Engineer: The site on this flavin reductase from Micromonosporaceae mixes nonpolar helical surface with charged and polar side chains. How does a 94-residue minibinder cover the first while finding partners for the rest?

The target is: MSTGRREHLPVRPVWLCRVDAHPWPCGAARVSLMRQYVGDRTSLAVYLAPLMHDAIDLYQLSPDAVPSPAVLWDRFFAWLDVTRRSALF

The starting binder is: SEIVRKIKELLERIARVFGKLPPSMPAVQRFREKAFVLYVIYDLMVEDEKKEFTEEEKRAVAGNRKNALKTVKEFKKIILKMLEELEKLAAAMQ

Predicted starting complex, target first:
Amino acid sequence: MSTGRREHLPVRPVWLCRVDAHPWPCGAARVSLMRQYVGDRTSLAVYLAPLMHDAIDLYQLSPDAVPSPAVLWDRFFAWLDVTRRSALF
Amino acid sequence: SEIVRKIKELLERIARVFGKLPPSMPAVQRFREKAFVLYVIYDLMVEDEKKEFTEEEKRAVAGNRKNALKTVKEFKKIILKMLEELEKLAAAMQ
């Protein structure tokens, strides 16, 4: 039944999953990405970076609906088990 | 590696510009979140350079790593463009 299956991809500008309407990356997208990037957190983090960049910019264009940049960071990266360093730049 | 070194140099410039601008500025706050993503990528890449991969492991990730390198270079360019705008702002505020 491959013709009826859709990838769990974001719908812009709202950034919901086109399949299940949860905020993207949804649970299914996370599972699929973790399977695709087994043993390679670095490449997965790199894949997500420009997507988070785009989501942050959407926040500025639609201020009444979009979560803060810090919330978006947690959404895109926290589930990767990546240690968030302090903001001591 | 060369890309890791270039990212380190960029992060050092970012730290300097943050010392010149009020941290409460919305543009600084937005840039900080994106710059932090670049730092996380840098940290992961440095950690990866320490790892000893088998030849089988290298082949298994080779496609993803080629795409990742291209993406890192493009993301670095985006961050650099934003940094240059903030450096101009910092210079204008003296």
């Amino acid at each position: 039944m491959s013709t009826g299956r859709r990838e769990h991809l974001p719908v812009r500008p709202v950034w919901l999953c086109r399949v299940d309407a949860h905020p993207w990356p949804c649970g299914a997208a996370r599972v699929s990405l973790m399977r695709q990037y087994v043993g390679d957190r670095t490449s997965l983090a790199v894949y997500l970076a420009p997507l988070m960049h785009d989501a942050i910019d959407l926040y500025q264009l639609s201020p009444d609906a979009v979560p803060s940049p810090a919330v978006l960071w947690d959404r895109f990266f926290a589930w990767l088990d990546v240690t968030r360093r302090s903001a001591l730049f | 590696s060369e890309i890791v070194r270039k990212i380190k140099e960029l992060l050092e410039r970012i730290a300097r510009v943050f010392g010149k601008l009020p941290p409460s500025m919305p543009a600084v706050q937005r840039f900080r979140e994106k710059a932090f993503v670049l730092y996380v990528i840098y940290d992961l890449m440095v950690e990866d350079e320490k790892k000893e991969f088998t030849e089988e492991e290298k082949r298994a990730v080779a496609g993803n790593r080629k795409n990742a390198l291209k993406t890192v270079k493009e993301f670095k360019k985006i961050i650099l463009k934003m940094l240059e705008e903030l450096e101009k702002l910092a210079a204008a505020m003296q």

Analyst: Mainly through its second and third helices. All structures and binding outcomes here are computed predictions, with nothing measured. Each step makes one change to the current lead, the best design so far, and is compared with it.

Engineer: Does V40→Q, in helix 2, make the binder stick better?

Analyst: Yes, predicted binding improves, and this becomes the current lead. Valine rests against target W73 and V82, whereas glutamine keeps only W73. Elsewhere, binder E47 gains a salt bridge to target R41, and binder K34 loses a hydrogen bond to target H53. These mixed shifts do not clearly explain the gain.

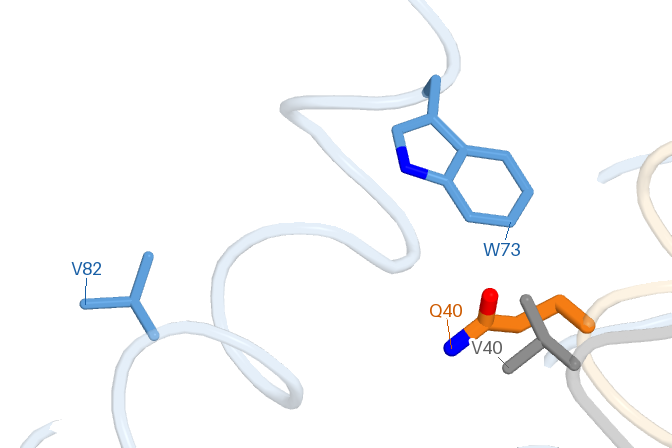
Binder V40→Q beside target W73 and V82, with the old side chain gray, the new one orange and target residues blue. Throughout, dashed lines are the polar contacts of just the one model drawn; the discussion ignores those that don't recur across predictions.

Engineer: What does L44→F do to complex formation?

Analyst: It is predicted to be strongly disfavoured, so L44 stays. This helix 2 leucine sits against target T42, and with phenylalanine there is no reliable placement to interpret. The ring may be too bulky for the space.

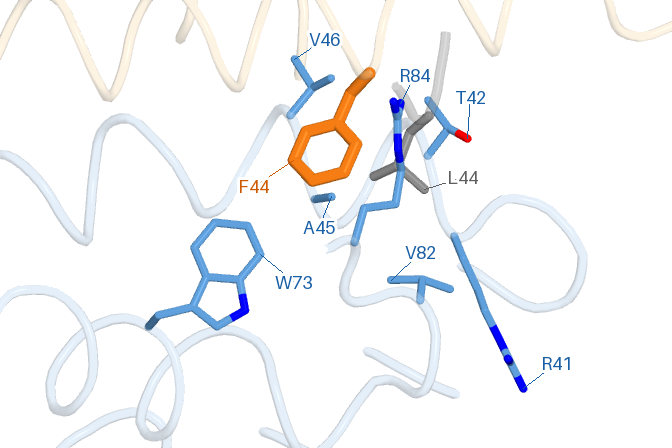
Binder L44→F among target residues including R41, T42, V46 and V82.

Engineer: Does F36→R push affinity up or down?

Analyst: Up, in the prediction, and it is carried forward. Both side chains reach from helix 2 to target W73, while binder E47 loses its salt bridge to target R41. Arginine can lay its hydrocarbon stem against a ring and leave its charge in water, but the contacts show no clear cause for the improvement.

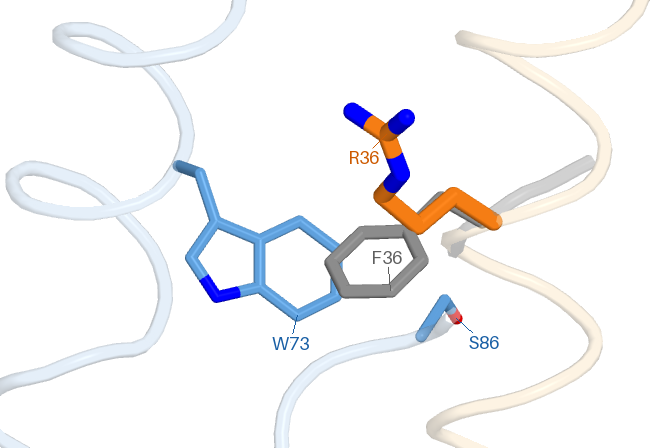
Binder F36→R with target W73 and S86.

Engineer: Does the binder hold on better with R65→H, in helix 3?

Analyst: No, modelled binding is far worse, and R65 stays. Arginine lies against target D40, forms a salt bridge with it and hydrogen bonds to target S43. Histidine makes no lasting contact, probably because it is shorter and mostly uncharged. Binder N64 also loses its hydrogen bond to the backbone of target Q36.

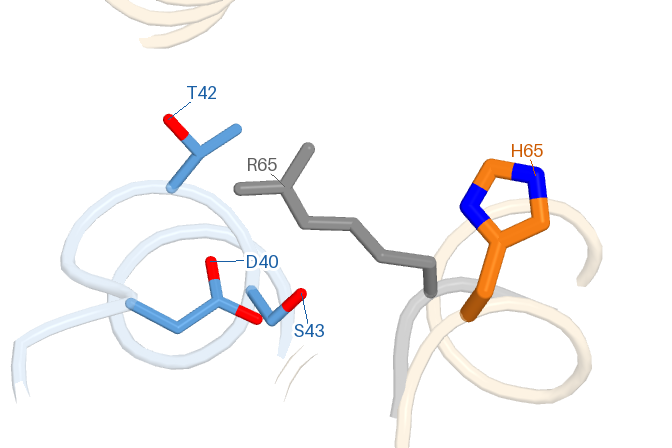
Binder R65→H with target D40, T42 and S43.

Engineer: How does complex formation respond to E33→D?

Analyst: It is predicted to be essentially unaffected, so the current lead keeps E33. Either acid touches target P69 from helix 2, which suggests that this contact tolerates a shorter side chain.

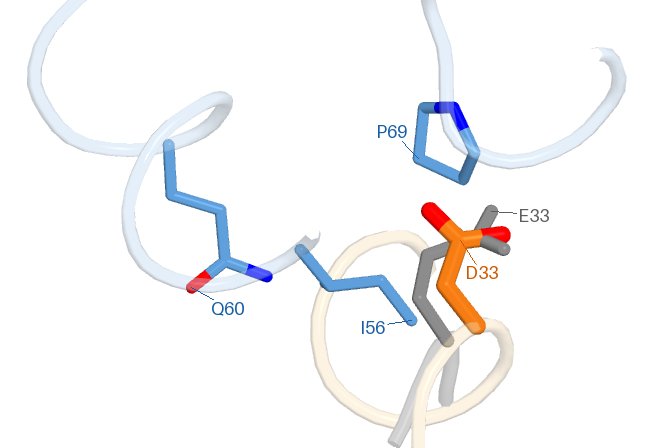
Binder E33→D with target I56, Q60 and P69.

Engineer: Which way does M82→E move affinity?

Analyst: Predicted affinity rises, and the change joins the current lead. Methionine at this helix 3 position has no persistent partner on the target. Glutamate meets target H53 and hydrogen bonds to it, which may outweigh sitting near the like charge of target D57. Binder R32 also gains a hydrogen bond to the backbone of target F89, so the benefit may be partly indirect.

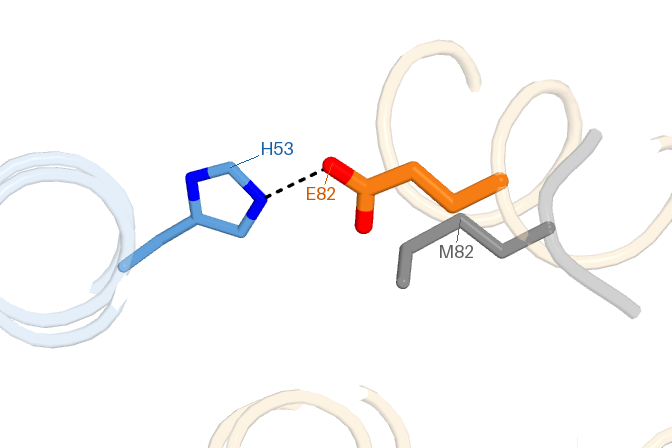
Binder M82→E with target H53.

Engineer: Is binding any better with V37→A?

Analyst: Yes, computed binding improves, and alanine is kept. From helix 2, valine touches target A49, M52, W73 and F77, while alanine retains only A49 and F77. Meanwhile, binder R30 gains contact with target I56 and P69, and binder E33 with target A70. The smaller side chain may let the helix settle more comfortably.

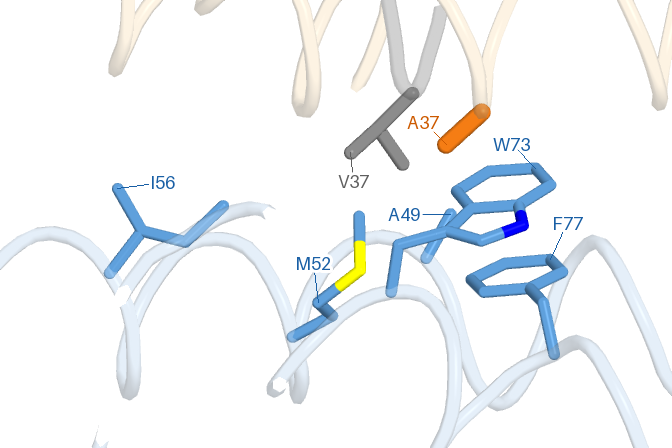
Binder V37→A with target A49, M52, I56, W73 and F77.

Engineer: What is the outcome for the complex with V61→R?

Analyst: Its formation is predicted to be about as favourable as before, so V61 stays in helix 3. Arginine keeps valine's contact with target D40 and adds a salt bridge, but binder R65 loses its hold on target D40 and S43. One arginine appears simply to displace the other.

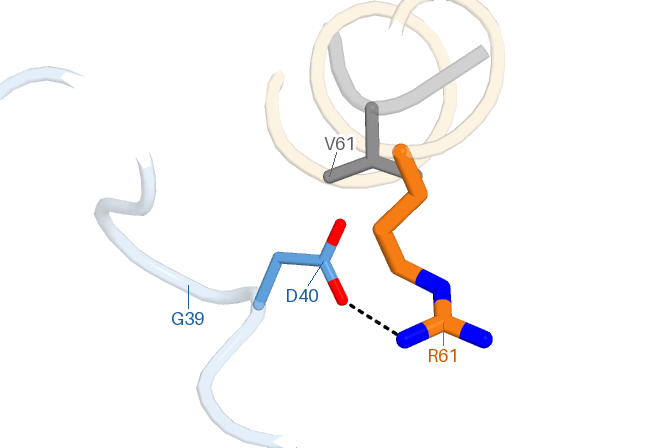
Binder V61→R with target G39 and D40.

Engineer: Does affinity rise or fall with V72→N?

Analyst: It is expected to fall sharply, and the change is dropped. This helix 3 valine meets target V46, whereas asparagine finds no stable contact. A polar amide is probably a poor match for that nonpolar surface. Binder R30 also loses contact with target I56 and P69.

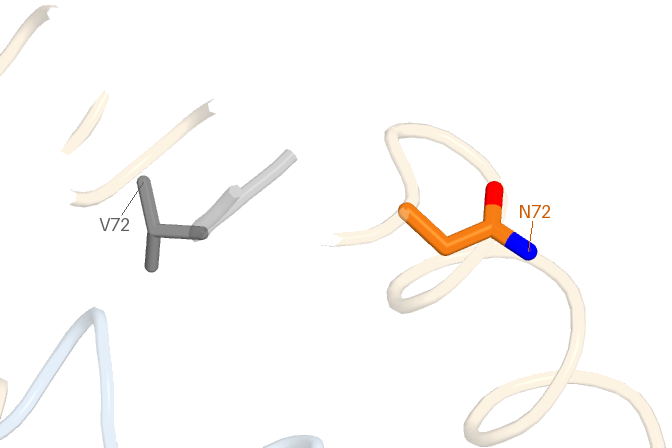
Binder V72→N, with the old binder laid onto the new pose and no target residue close enough to draw.

Engineer: Does K34→Y help the binder stick?

Analyst: No, predicted binding is much worse, so K34 remains. Lysine reaches from helix 2 across target H53 and I56, with a hydrogen bond to H53 and a salt bridge to target D57. Tyrosine still covers H53 and I56, but replaces those polar links with a hydrogen bond to D57. The lost charge pairing is a likely cause, though binder F75 also parts from target H53.

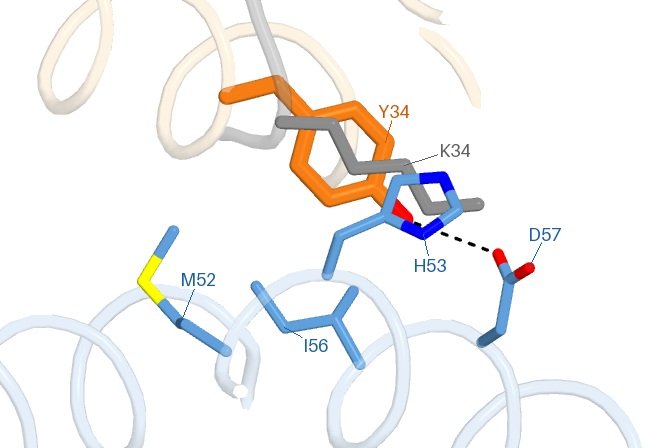
Binder K34→Y with target M52, H53, I56 and D57.

Engineer: What should I expect for complex formation with I41→F?

Analyst: Little difference is predicted, and I41 stays. The contacts of this helix 2 position move from target A45 and V46 to V46 and A49, while binder A37 loses target A49 and F77. The ring seems to gain ground at its neighbour's expense.

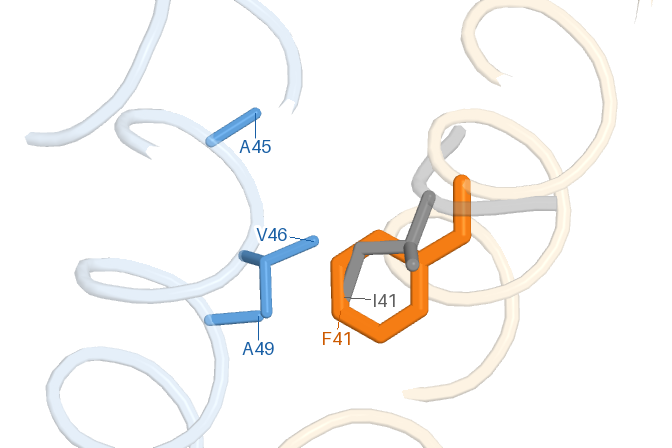
Binder I41→F with target A45, V46 and A49.

Engineer: Does V61→N send affinity up or down?

Analyst: Neither, by the prediction, so the current lead stands. Asparagine touches target D40 as valine does. Binder L44 gains a backbone hydrogen bond with target T42, and binder R65 loses its bond to target S43, which may be an even trade.

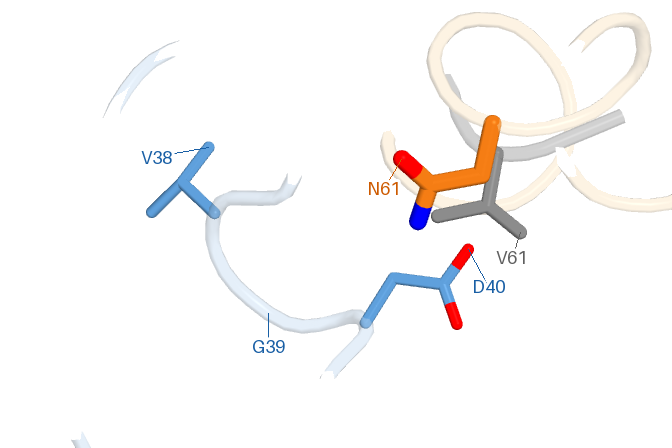
Binder V61→N with target V38, G39 and D40.

Engineer: Does F75→K give a better grip on the target?

Analyst: No, modelled binding is far weaker, and F75 is retained. Its ring extends from helix 3 over target A49, P50 and H53. Lysine keeps only P50 and forms a salt bridge with target D54, which apparently cannot make up for the broad aromatic contact.

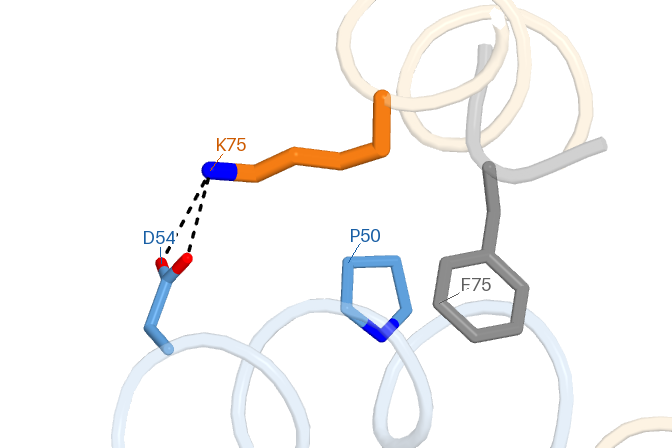
Binder F75→K with target P50 and D54, the old binder laid onto the new pose.

Engineer: How does T71→A affect formation of the complex?

Analyst: It is predicted to be disfavoured, so T71 stays. Threonine in helix 3 fits against target V46 and P50, while alanine only grazes V46. Shrinking this side chain probably leaves a gap.

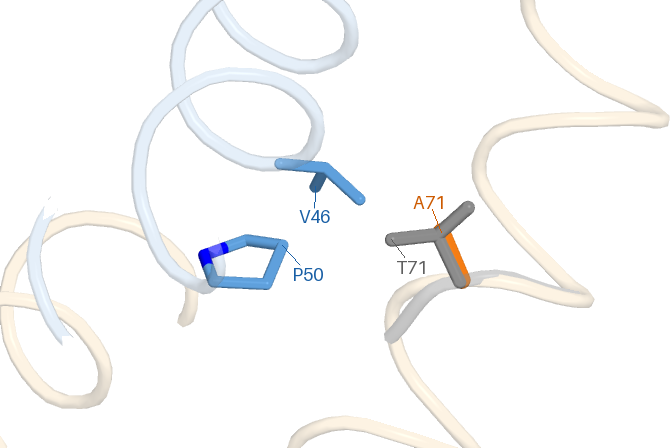
Binder T71→A with target V46 and P50.

Engineer: Where does I79→G take affinity?

Analyst: Steeply down, as computed, and I79 is kept. Both residues make only glancing contact with target H53, yet binder E82 loses its hydrogen bond to that histidine, and binder Q40 loses target W73. Glycine may destabilise helix 3 or the binder's core, disturbing the residues that do face the target.

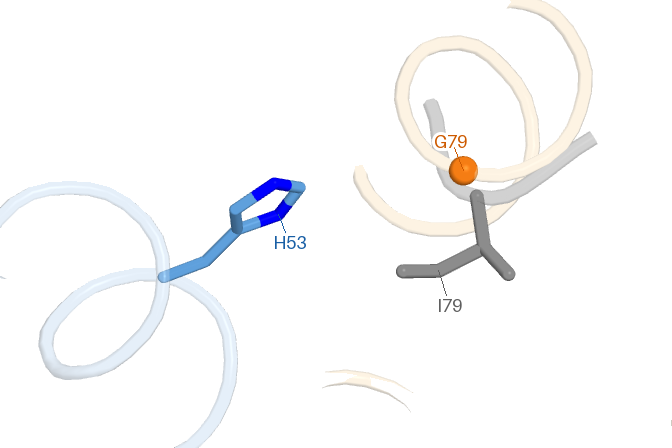
Binder I79→G with target H53.

Engineer: Does the binder stick better with Q40→V?

Analyst: Yes, predicted binding improves, and this becomes the current lead. Valine keeps target W73 and regains target V82, and binder R30 adds a hydrogen bond to target Q60. This reverses the first step, which was also favoured. The preference may depend on the intervening changes at binder positions 36, 37 and 82, though no variant shows which matters.

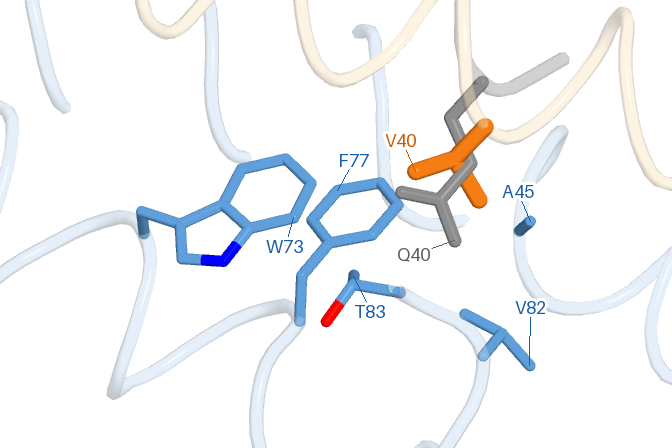
Binder Q40→V with target A45, W73, F77, V82 and T83.

Engineer: Which design comes out best overall?

Analyst: The one carrying F36→R, V37→A and M82→E, with valine again at position 40. It is predicted to bind far better than the start, and its interface is modelled with confidence.

Its sequence is: SEIVRKIKELLERIARVFGKLPPSMPAVQRFREKARALYVIYDLMVEDEKKEFTEEEKRAVAGNRKNALKTVKEFKKIILKELEELEKLAAAMQ

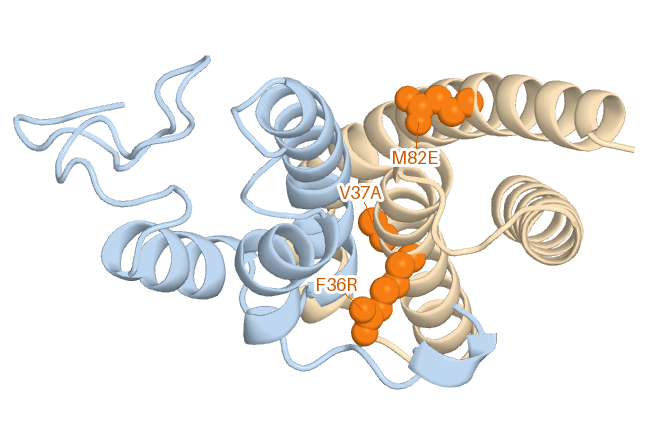
The whole final complex, with the target pale blue, the binder pale orange and side chains that differ from the start as orange spheres.

Engineer: So what does this target want from a binder?

Analyst: The predictions favour a closely fitted, largely nonpolar centre. On helix 3, that means aromatic F75 over target A49, P50 and H53, with T71 and nonpolar V72 against target V46. On helix 2, it means a small A37 facing target A49 and F77, leucine at 44, and arginine rather than phenylalanine at 36 beside target W73. In that setting, valine is preferred at binder position 40.

Around the centre, they favour specific polar partners: binder K34 for target D57, binder R65 for target D40 and S43, and binder E82 for target H53. Binder positions 33, 41 and 61 tolerate the alternatives tried, without gain.

The predictions argue against an aromatic ring at binder position 44, giving up the positive charge at 34 or 65, putting polar side chains at 72 or 75, and trimming 71 to alanine or 79 to glycine. An added salt bridge brings no predicted benefit here when it displaces an existing one or costs a well-fitted ring.